An arginine projects from a helix of the target, the Alba-like domain-containing DNA/RNA-binding protein of Fervidicoccus fontis, beside a row of hydrophobic side chains. The binder is an antibody Fv. Every structure and outcome described here is computed rather than measured.

Target sequence: MSEQLAETIIVSNKDVSEYALRVIVALRNITENEVVVIKGRGDFIEKAIDVYNEVKARMGDSIKLVSVNIGTEKAGRRYFPTIEIKLTYSA

Starting Fv: VH: DVKLVESGGGLVKLGGSLKLSCAASGFTSGFDLLSWVRQTPEKRLELVATILADPGLTYHPDTMKGRFTISRDNAKNTLYLQMSSLKSEDTALYYCARYDIWGGEYSSYWGQGTTLTVSS VL: DVVMTQTPLSLPVSLGDPASISCRSSQSLLHGNGNNNLHWYLQKPGQSPKLLIYKASNRASGVPDKFSGSGSGTDFTLKISRVEAEDQGVYFCSQNRDVSITFGGGTKLEIK

That arginine is Arg28. Target residues carry no prefix, while H: and L: mark the heavy and light chains, each numbered sequentially. Each trial is compared with the parent, the best design up to that point.

## Trial 1: H:Leu57 and L:Asp98

Histidine in place of H:Leu57 (CDR-H2), with glutamine in place of L:Asp98 (CDR-L3), is predicted to bind far worse. The leucine packs against Ser17, Leu21 and Arg58, and the aspartate forms a salt bridge with Arg22. The variant has no reliable pose, plausibly because it gives up both a hydrophobic contact and a charge pair.

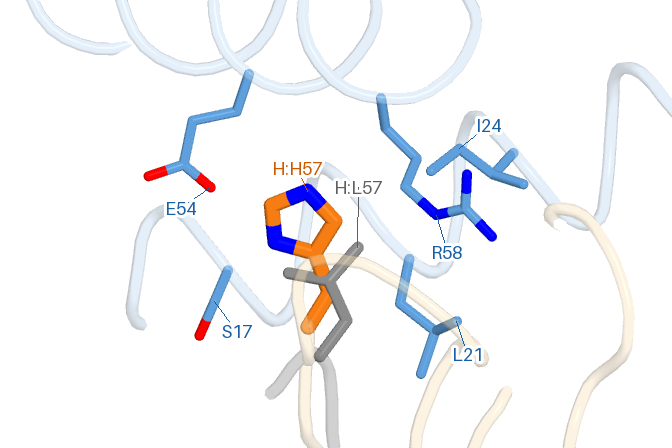
Histidine in place of H:Leu57 near Ser17, Leu21 and Arg58, with the old side chain gray, the new one orange and target residues blue. The close-ups each come from a single predicted structure, whose polar contacts are dashed; the text counts only contacts that most of the models share.

## Trial 2: H:Gly103 and L:Asp98

With leucine in place of H:Gly103 (CDR-H3) and tryptophan in place of L:Asp98, the design ranks worse. The glycine makes backbone hydrogen bonds with Arg28 and Ile30, a close approach that a side chain may hinder. Tryptophan cannot form the Arg22 salt bridge. The new binding geometry is uncertain.

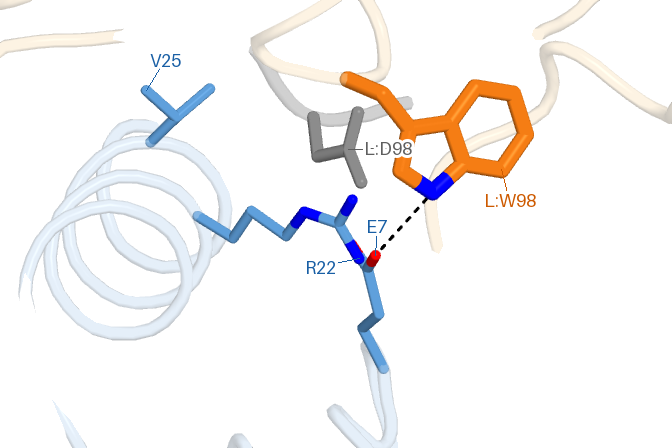
Tryptophan in place of L:Asp98, with Glu7, Arg22 and Val25.

## Trial 3: L:Gly32 and L:Asp98

Leucine in place of L:Gly32 (CDR-L1), again with tryptophan in place of L:Asp98, is strongly disfavored by the calculation. The glycine's backbone bonds to Glu34 in the parent, but the variant cannot be placed reliably. Three setbacks now share the loss of L:Asp98, suggesting that its charge matters despite nearby Glu7, although none isolates it.

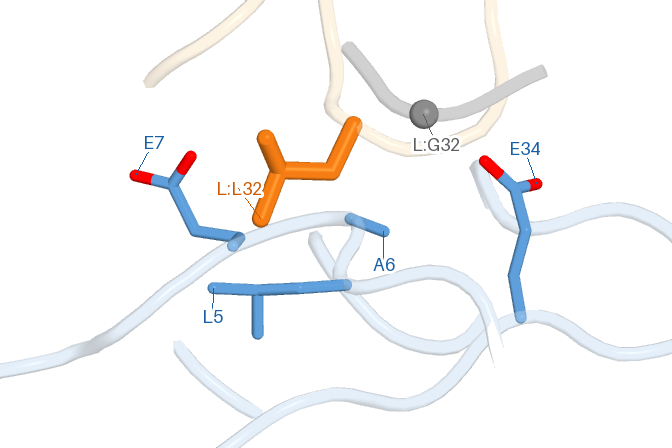
Leucine in place of L:Gly32, laid onto the parent's pose, with Leu5, Ala6, Glu7 and Glu34.

## Trial 4: H:Pro55 and H:Trp102

Alanine in place of H:Pro55 (CDR-H2) and glycine in place of H:Trp102 (CDR-H3) make the modelled interaction stronger. Position 55 loses its packing and backbone bond to Arg58, and position 102 goes from a backbone bond with Arg28 to a glancing contact. Elsewhere, H:Phe31 gains packing on Arg58 and H:Leu57 on Ala20. Smaller residues may let the loops settle onto the helices. Both swaps are carried forward.

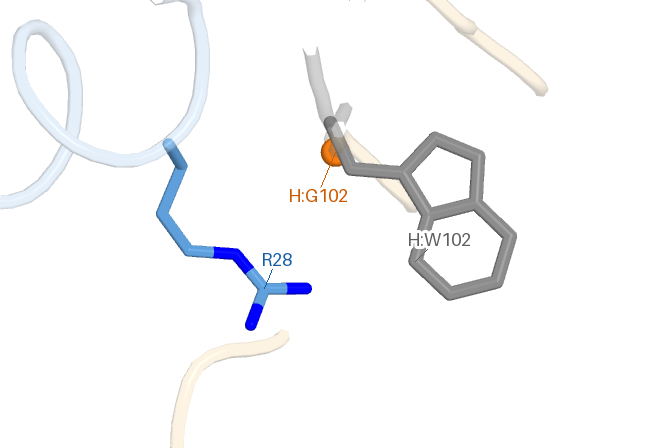
Glycine in place of H:Trp102, with Arg28.

## Trial 5: H:Leu33 and H:Tyr59

Phenylalanine in place of H:Leu33 (CDR-H1), with asparagine in place of H:Tyr59 (CDR-H2), is expected to reduce affinity sharply. The leucine rests on Val25 and the tyrosine on Glu18. No dependable pose emerges: a ring may fit poorly against Val25, and asparagine offers Glu18 less surface.

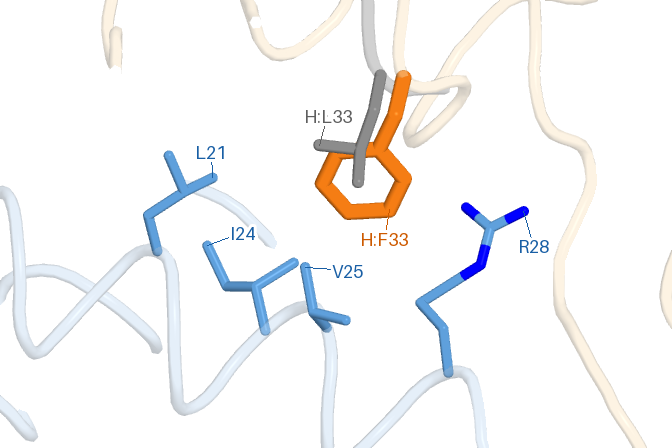
Phenylalanine in place of H:Leu33, with Leu21, Ile24, Val25 and Arg28.

## Trial 6: L:Gly32 and L:Lys55

The design with tyrosine in place of L:Gly32 and arginine in place of L:Lys55 (CDR-L2) ranks worse. Tyrosine packs on Ala6, which glycine only brushes, but arginine loses the lysine's hydrogen bond to Asn29. H:Ile101 also loses its Arg28 bond and Asn29 packing. Gains elsewhere, including a salt bridge from H:Asp100 to Arg28, apparently do not compensate.

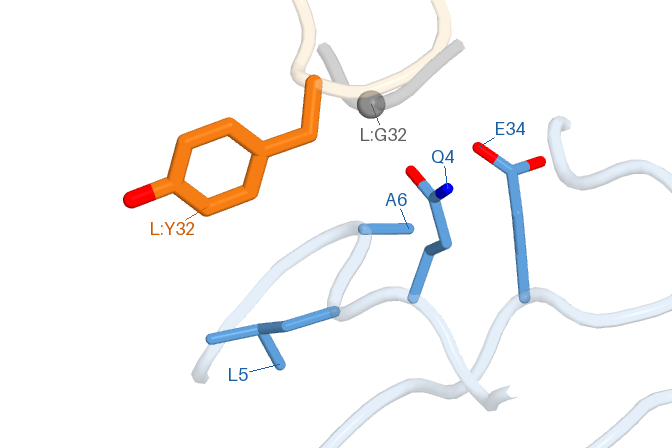
Tyrosine in place of L:Gly32, with Gln4, Leu5, Ala6 and Glu34.

## Trial 7: H:Phe31 and L:Val99

Tyrosine in place of H:Phe31 (CDR-H1) and aspartate in place of L:Val99 (CDR-L3) leave the modelled interaction much weaker. The phenylalanine lies against Arg28, Arg58 and Met59, and the valine against Leu21 and Arg22. The variant's position is unresolved. Both swaps add polar groups where nonpolar side chains pack, which may be costly even beside arginines.

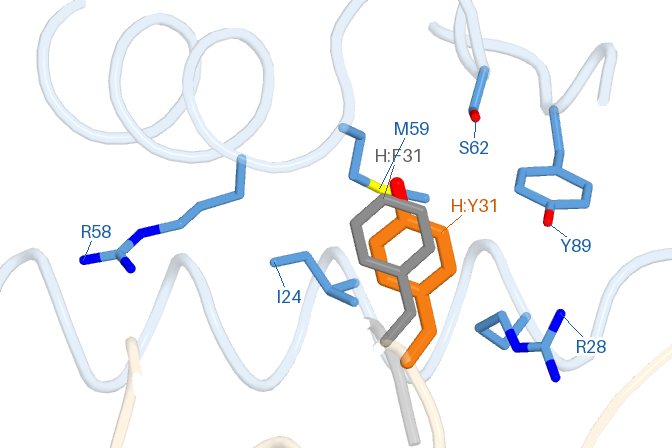
Tyrosine in place of H:Phe31, with Ile24, Arg28, Arg58 and Met59.

## Trial 8: H:Leu57 and H:Ile101

Proline in place of H:Leu57, with valine in place of H:Ile101 (CDR-H3), is predicted to bind worse. Proline keeps most of the leucine's packing but loses Glu54. Valine keeps the backbone bond to Arg28 without isoleucine's packing on Arg28 and Asn29. Light-chain hydrogen bonds to Thr31 and Asn29 also disappear, so the shorter side chains may shift the whole fit.

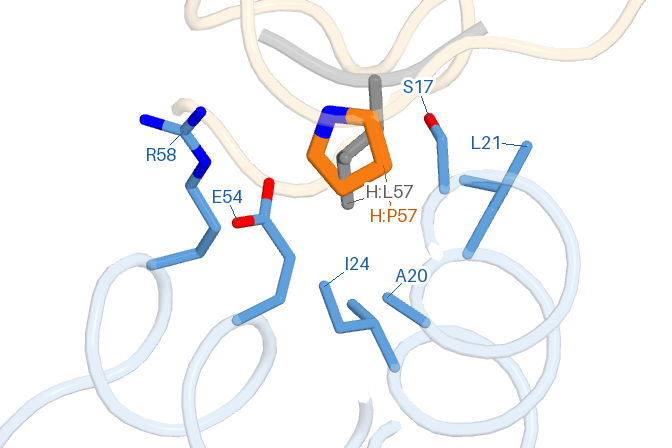
Proline in place of H:Leu57, with Ser17, Ala20, Leu21, Glu54 and Arg58.

## Trial 9: H:Leu33 and H:Ile101

The calculation strongly disfavors histidine in place of H:Leu33 with aspartate in place of H:Ile101. The parent's side chains pack on Val25 and on Arg28 and Asn29, respectively, while the variant finds no convincing pose. A possible charge pair with Arg28 does not rescue it, and this second ring at position 33 suggests that Val25 suits an aliphatic partner.

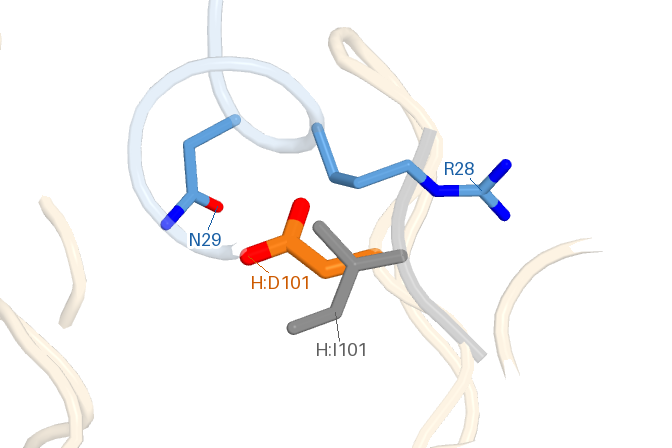
Aspartate in place of H:Ile101, laid onto the parent's pose, with Arg28 and Asn29.

## Trial 10: H:Ile101 and L:Asn96

Leucine in place of H:Ile101 and aspartate in place of L:Asn96 (CDR-L3) are expected to reduce affinity. Leucine only grazes Arg28, losing isoleucine's backbone bond and packing, and aspartate loses the faint contact with Asn29. L:Val99 gains Val25, but light-chain bonds to Thr31 and Asn29 go, as does H:Phe31 packing on Arg58. Shape may matter at position 101 as well as hydrophobicity.

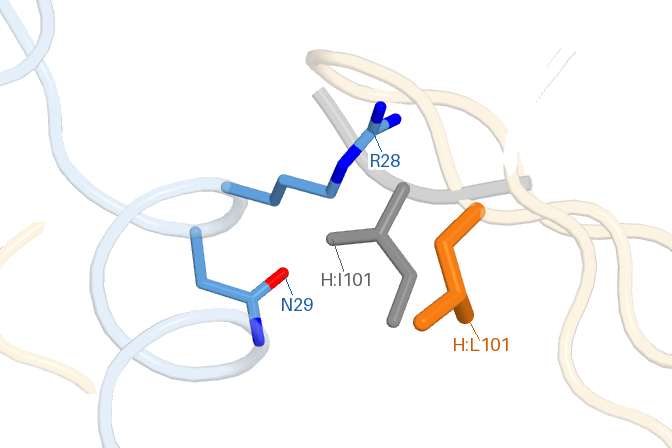
Leucine in place of H:Ile101, with Arg28 and Asn29.

## Trial 11: H:Leu52 and L:Arg97

With threonine in place of H:Leu52 (CDR-H2) and histidine in place of L:Arg97 (CDR-L3), the design ranks far worse. The leucine covers Leu21 and Ile24, whereas the arginine scarcely reaches Glu7. Without a trustworthy pose the cause is uncertain, but short, polar threonine probably covers that hydrophobic patch poorly.

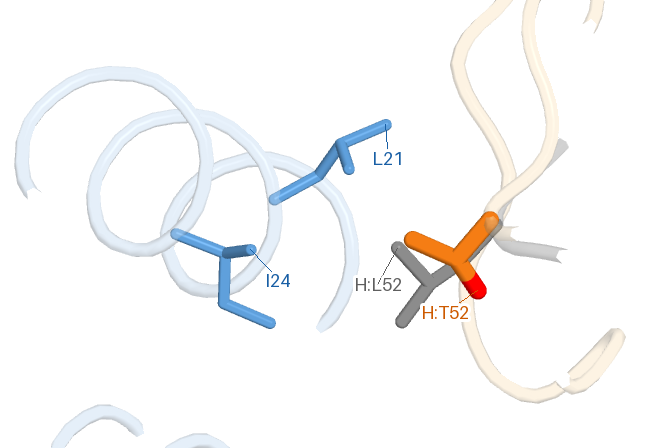
Threonine in place of H:Leu52, with Leu21 and Ile24.

## Trial 12: H:Ile101 and H:Gly102

Valine in place of H:Ile101 and leucine in place of H:Gly102 greatly weaken the modelled interaction. In the parent, isoleucine grips Arg28 and Asn29 while glycine skims Arg28; the variant has no well-defined placement. Size alone is an incomplete explanation, since the starting design accommodates tryptophan at position 102.

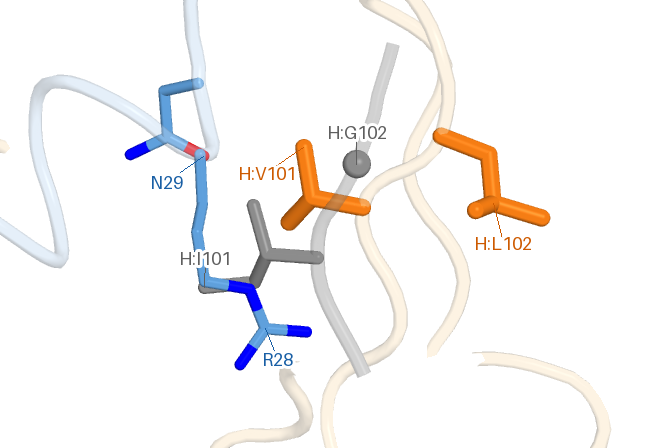
Valine in place of H:Ile101 and leucine in place of H:Gly102, with Arg28 and Asn29.

## Trial 13: H:Phe31 and H:Ile101

Glycine in place of H:Phe31, with valine in place of H:Ile101, is disfavored by the calculation. Glycine makes a backbone bond to Arg28 but lacks the ring's packing on Arg28, Arg58 and Met59. Valine here keeps its packing and loses its Arg28 bond. H:Ala55 gains a backbone bond to Arg58, seemingly too little to offset the lost nonpolar surface.

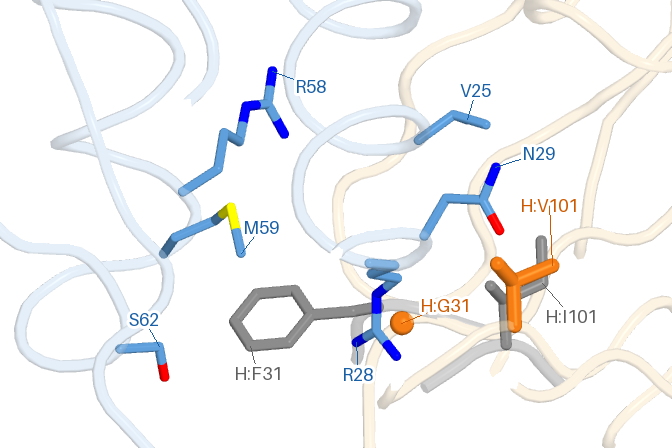
Glycine in place of H:Phe31 and valine in place of H:Ile101, with Arg28, Asn29, Arg58 and Met59.

## Trial 14: H:Gly104 and L:Asn33

Threonine in place of H:Gly104 (CDR-H3) and lysine in place of L:Asn33 (CDR-L1) are expected to enhance affinity. Threonine, like glycine, only brushes Thr31. Lysine trades asparagine's Thr31 bond and Glu34 packing for a backbone bond to Glu34, and its charge may suit this acidic region. H:Gly103 gains a backbone bond with Arg28, and L:His31 packs on Glu7 and bonds to the Ala26 backbone, although H:Phe31 leaves Arg58. Both swaps join the parent.

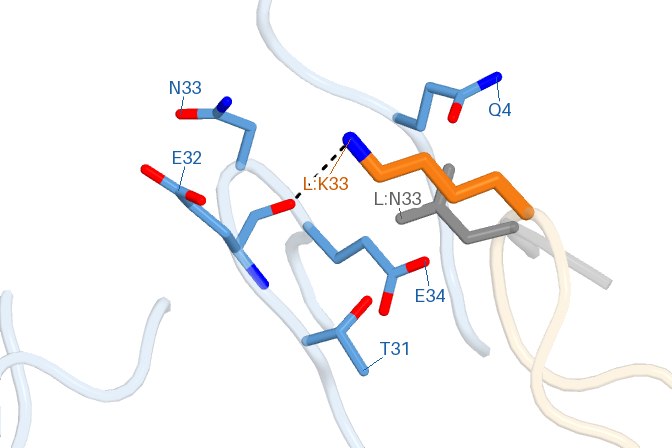
Lysine in place of L:Asn33, with Thr31, Glu32 and Glu34.

## Trial 15: L:Gly34 and L:Asn96

Serine in place of L:Gly34 (CDR-L1), with threonine in place of L:Asn96, is predicted to bind better. Position 34 has no lasting target contact before or after, and position 96 remains marginal to Asn29, so direct contacts do not explain the gain. The loops may shift: H:Ser29 now bonds to Arg28 and L:Arg97 forms a salt bridge with Glu7, while L:His31 loses its Ala26 bond. Both swaps are kept.

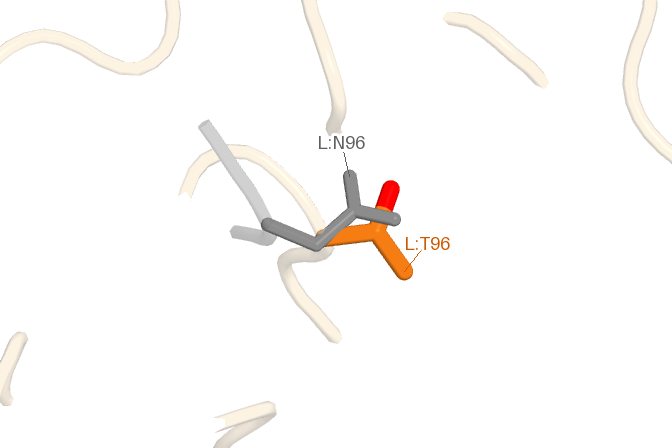
Threonine in place of L:Asn96, with no target residue close enough to draw.

## Trial 16: H:Phe31 and L:Arg97

Glycine in place of H:Phe31 and lysine in place of L:Arg97 rank worse than the parent. Glycine loses the phenylalanine's backbone bond to Arg28 and its packing on Arg28 and Met59. Lysine keeps the positive charge but not the Glu7 salt bridge. H:Ser29 and H:Ile101 also release their bonds to Arg28, which probably outweighs new L:His31 contacts with Ala26 and Ile30.

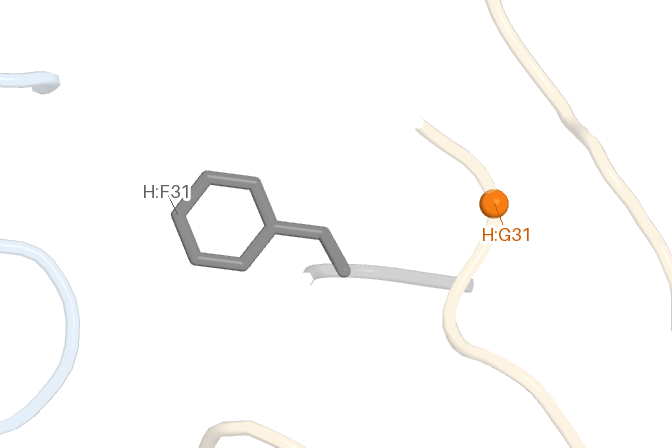
Glycine in place of H:Phe31, with the parent laid onto the new pose and no target residue close enough to draw.

## What the target wants

The best design comes from trial 15. It ranks far better than the start, has a confidently modelled interface, and carries H:Ala55, H:Gly102, H:Thr104, L:Lys33, L:Ser34 and L:Thr96.

Final Fv: VH: DVKLVESGGGLVKLGGSLKLSCAASGFTSGFDLLSWVRQTPEKRLELVATILADAGLTYHPDTMKGRFTISRDNAKNTLYLQMSSLKSEDTALYYCARYDIGGTEYSSYWGQGTTLTVSS VL: DVVMTQTPLSLPVSLGDPASISCRSSQSLLHGKSNNNLHWYLQKPGQSPKLLIYKASNRASGVPDKFSGSGSGTDFTLKISRVEAEDQGVYFCSQTRDVSITFGGGTKLEIK

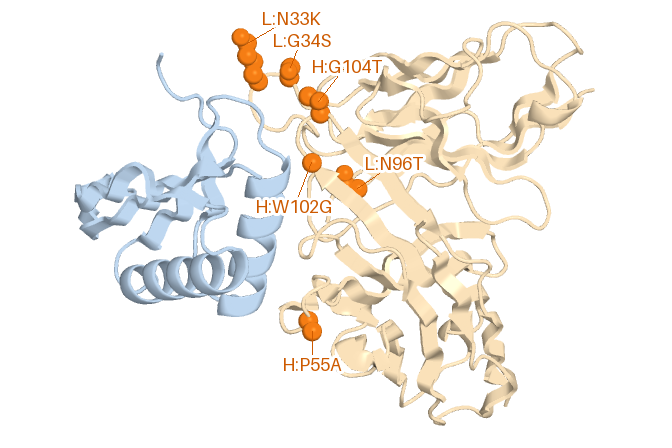
The final complex, with the target pale blue, the binder pale orange and side chains that differ from the start as orange spheres.

The predictions favor surrounding Arg28 with a salt bridge from H:Asp100, a hydrogen bond from H:Ser29, backbone bonds from H:Phe31, H:Ile101 and H:Gly103, and a phenylalanine ring that also reaches Met59. The hydrophobic face formed by Ala20, Leu21, Ile24 and Val25 suits the aliphatic side chains of H:Leu33, H:Leu52, H:Leu57 and L:Val99, with H:Tyr59 alongside on Glu18.

Around that core, the calculation favors complementary polar partners: L:Asp98 for Arg22, L:Arg97 and L:His31 for Glu7, and L:Asn35, L:Asn37 and L:Lys55 for Asn29. The backbones of L:Gly32 and L:Lys33 bond to Ala6 and Glu34.

Because every trial pairs two swaps, preferences at single positions remain inferences. The predicted gains come from positions that make little side-chain contact in the final design. The predictions favor avoiding polar or aromatic replacements on the hydrophobic face, bulk at L:Gly32 or H:Gly103, loss of the L:Asp98 charge, and even conservative swaps at H:Phe31 or H:Ile101.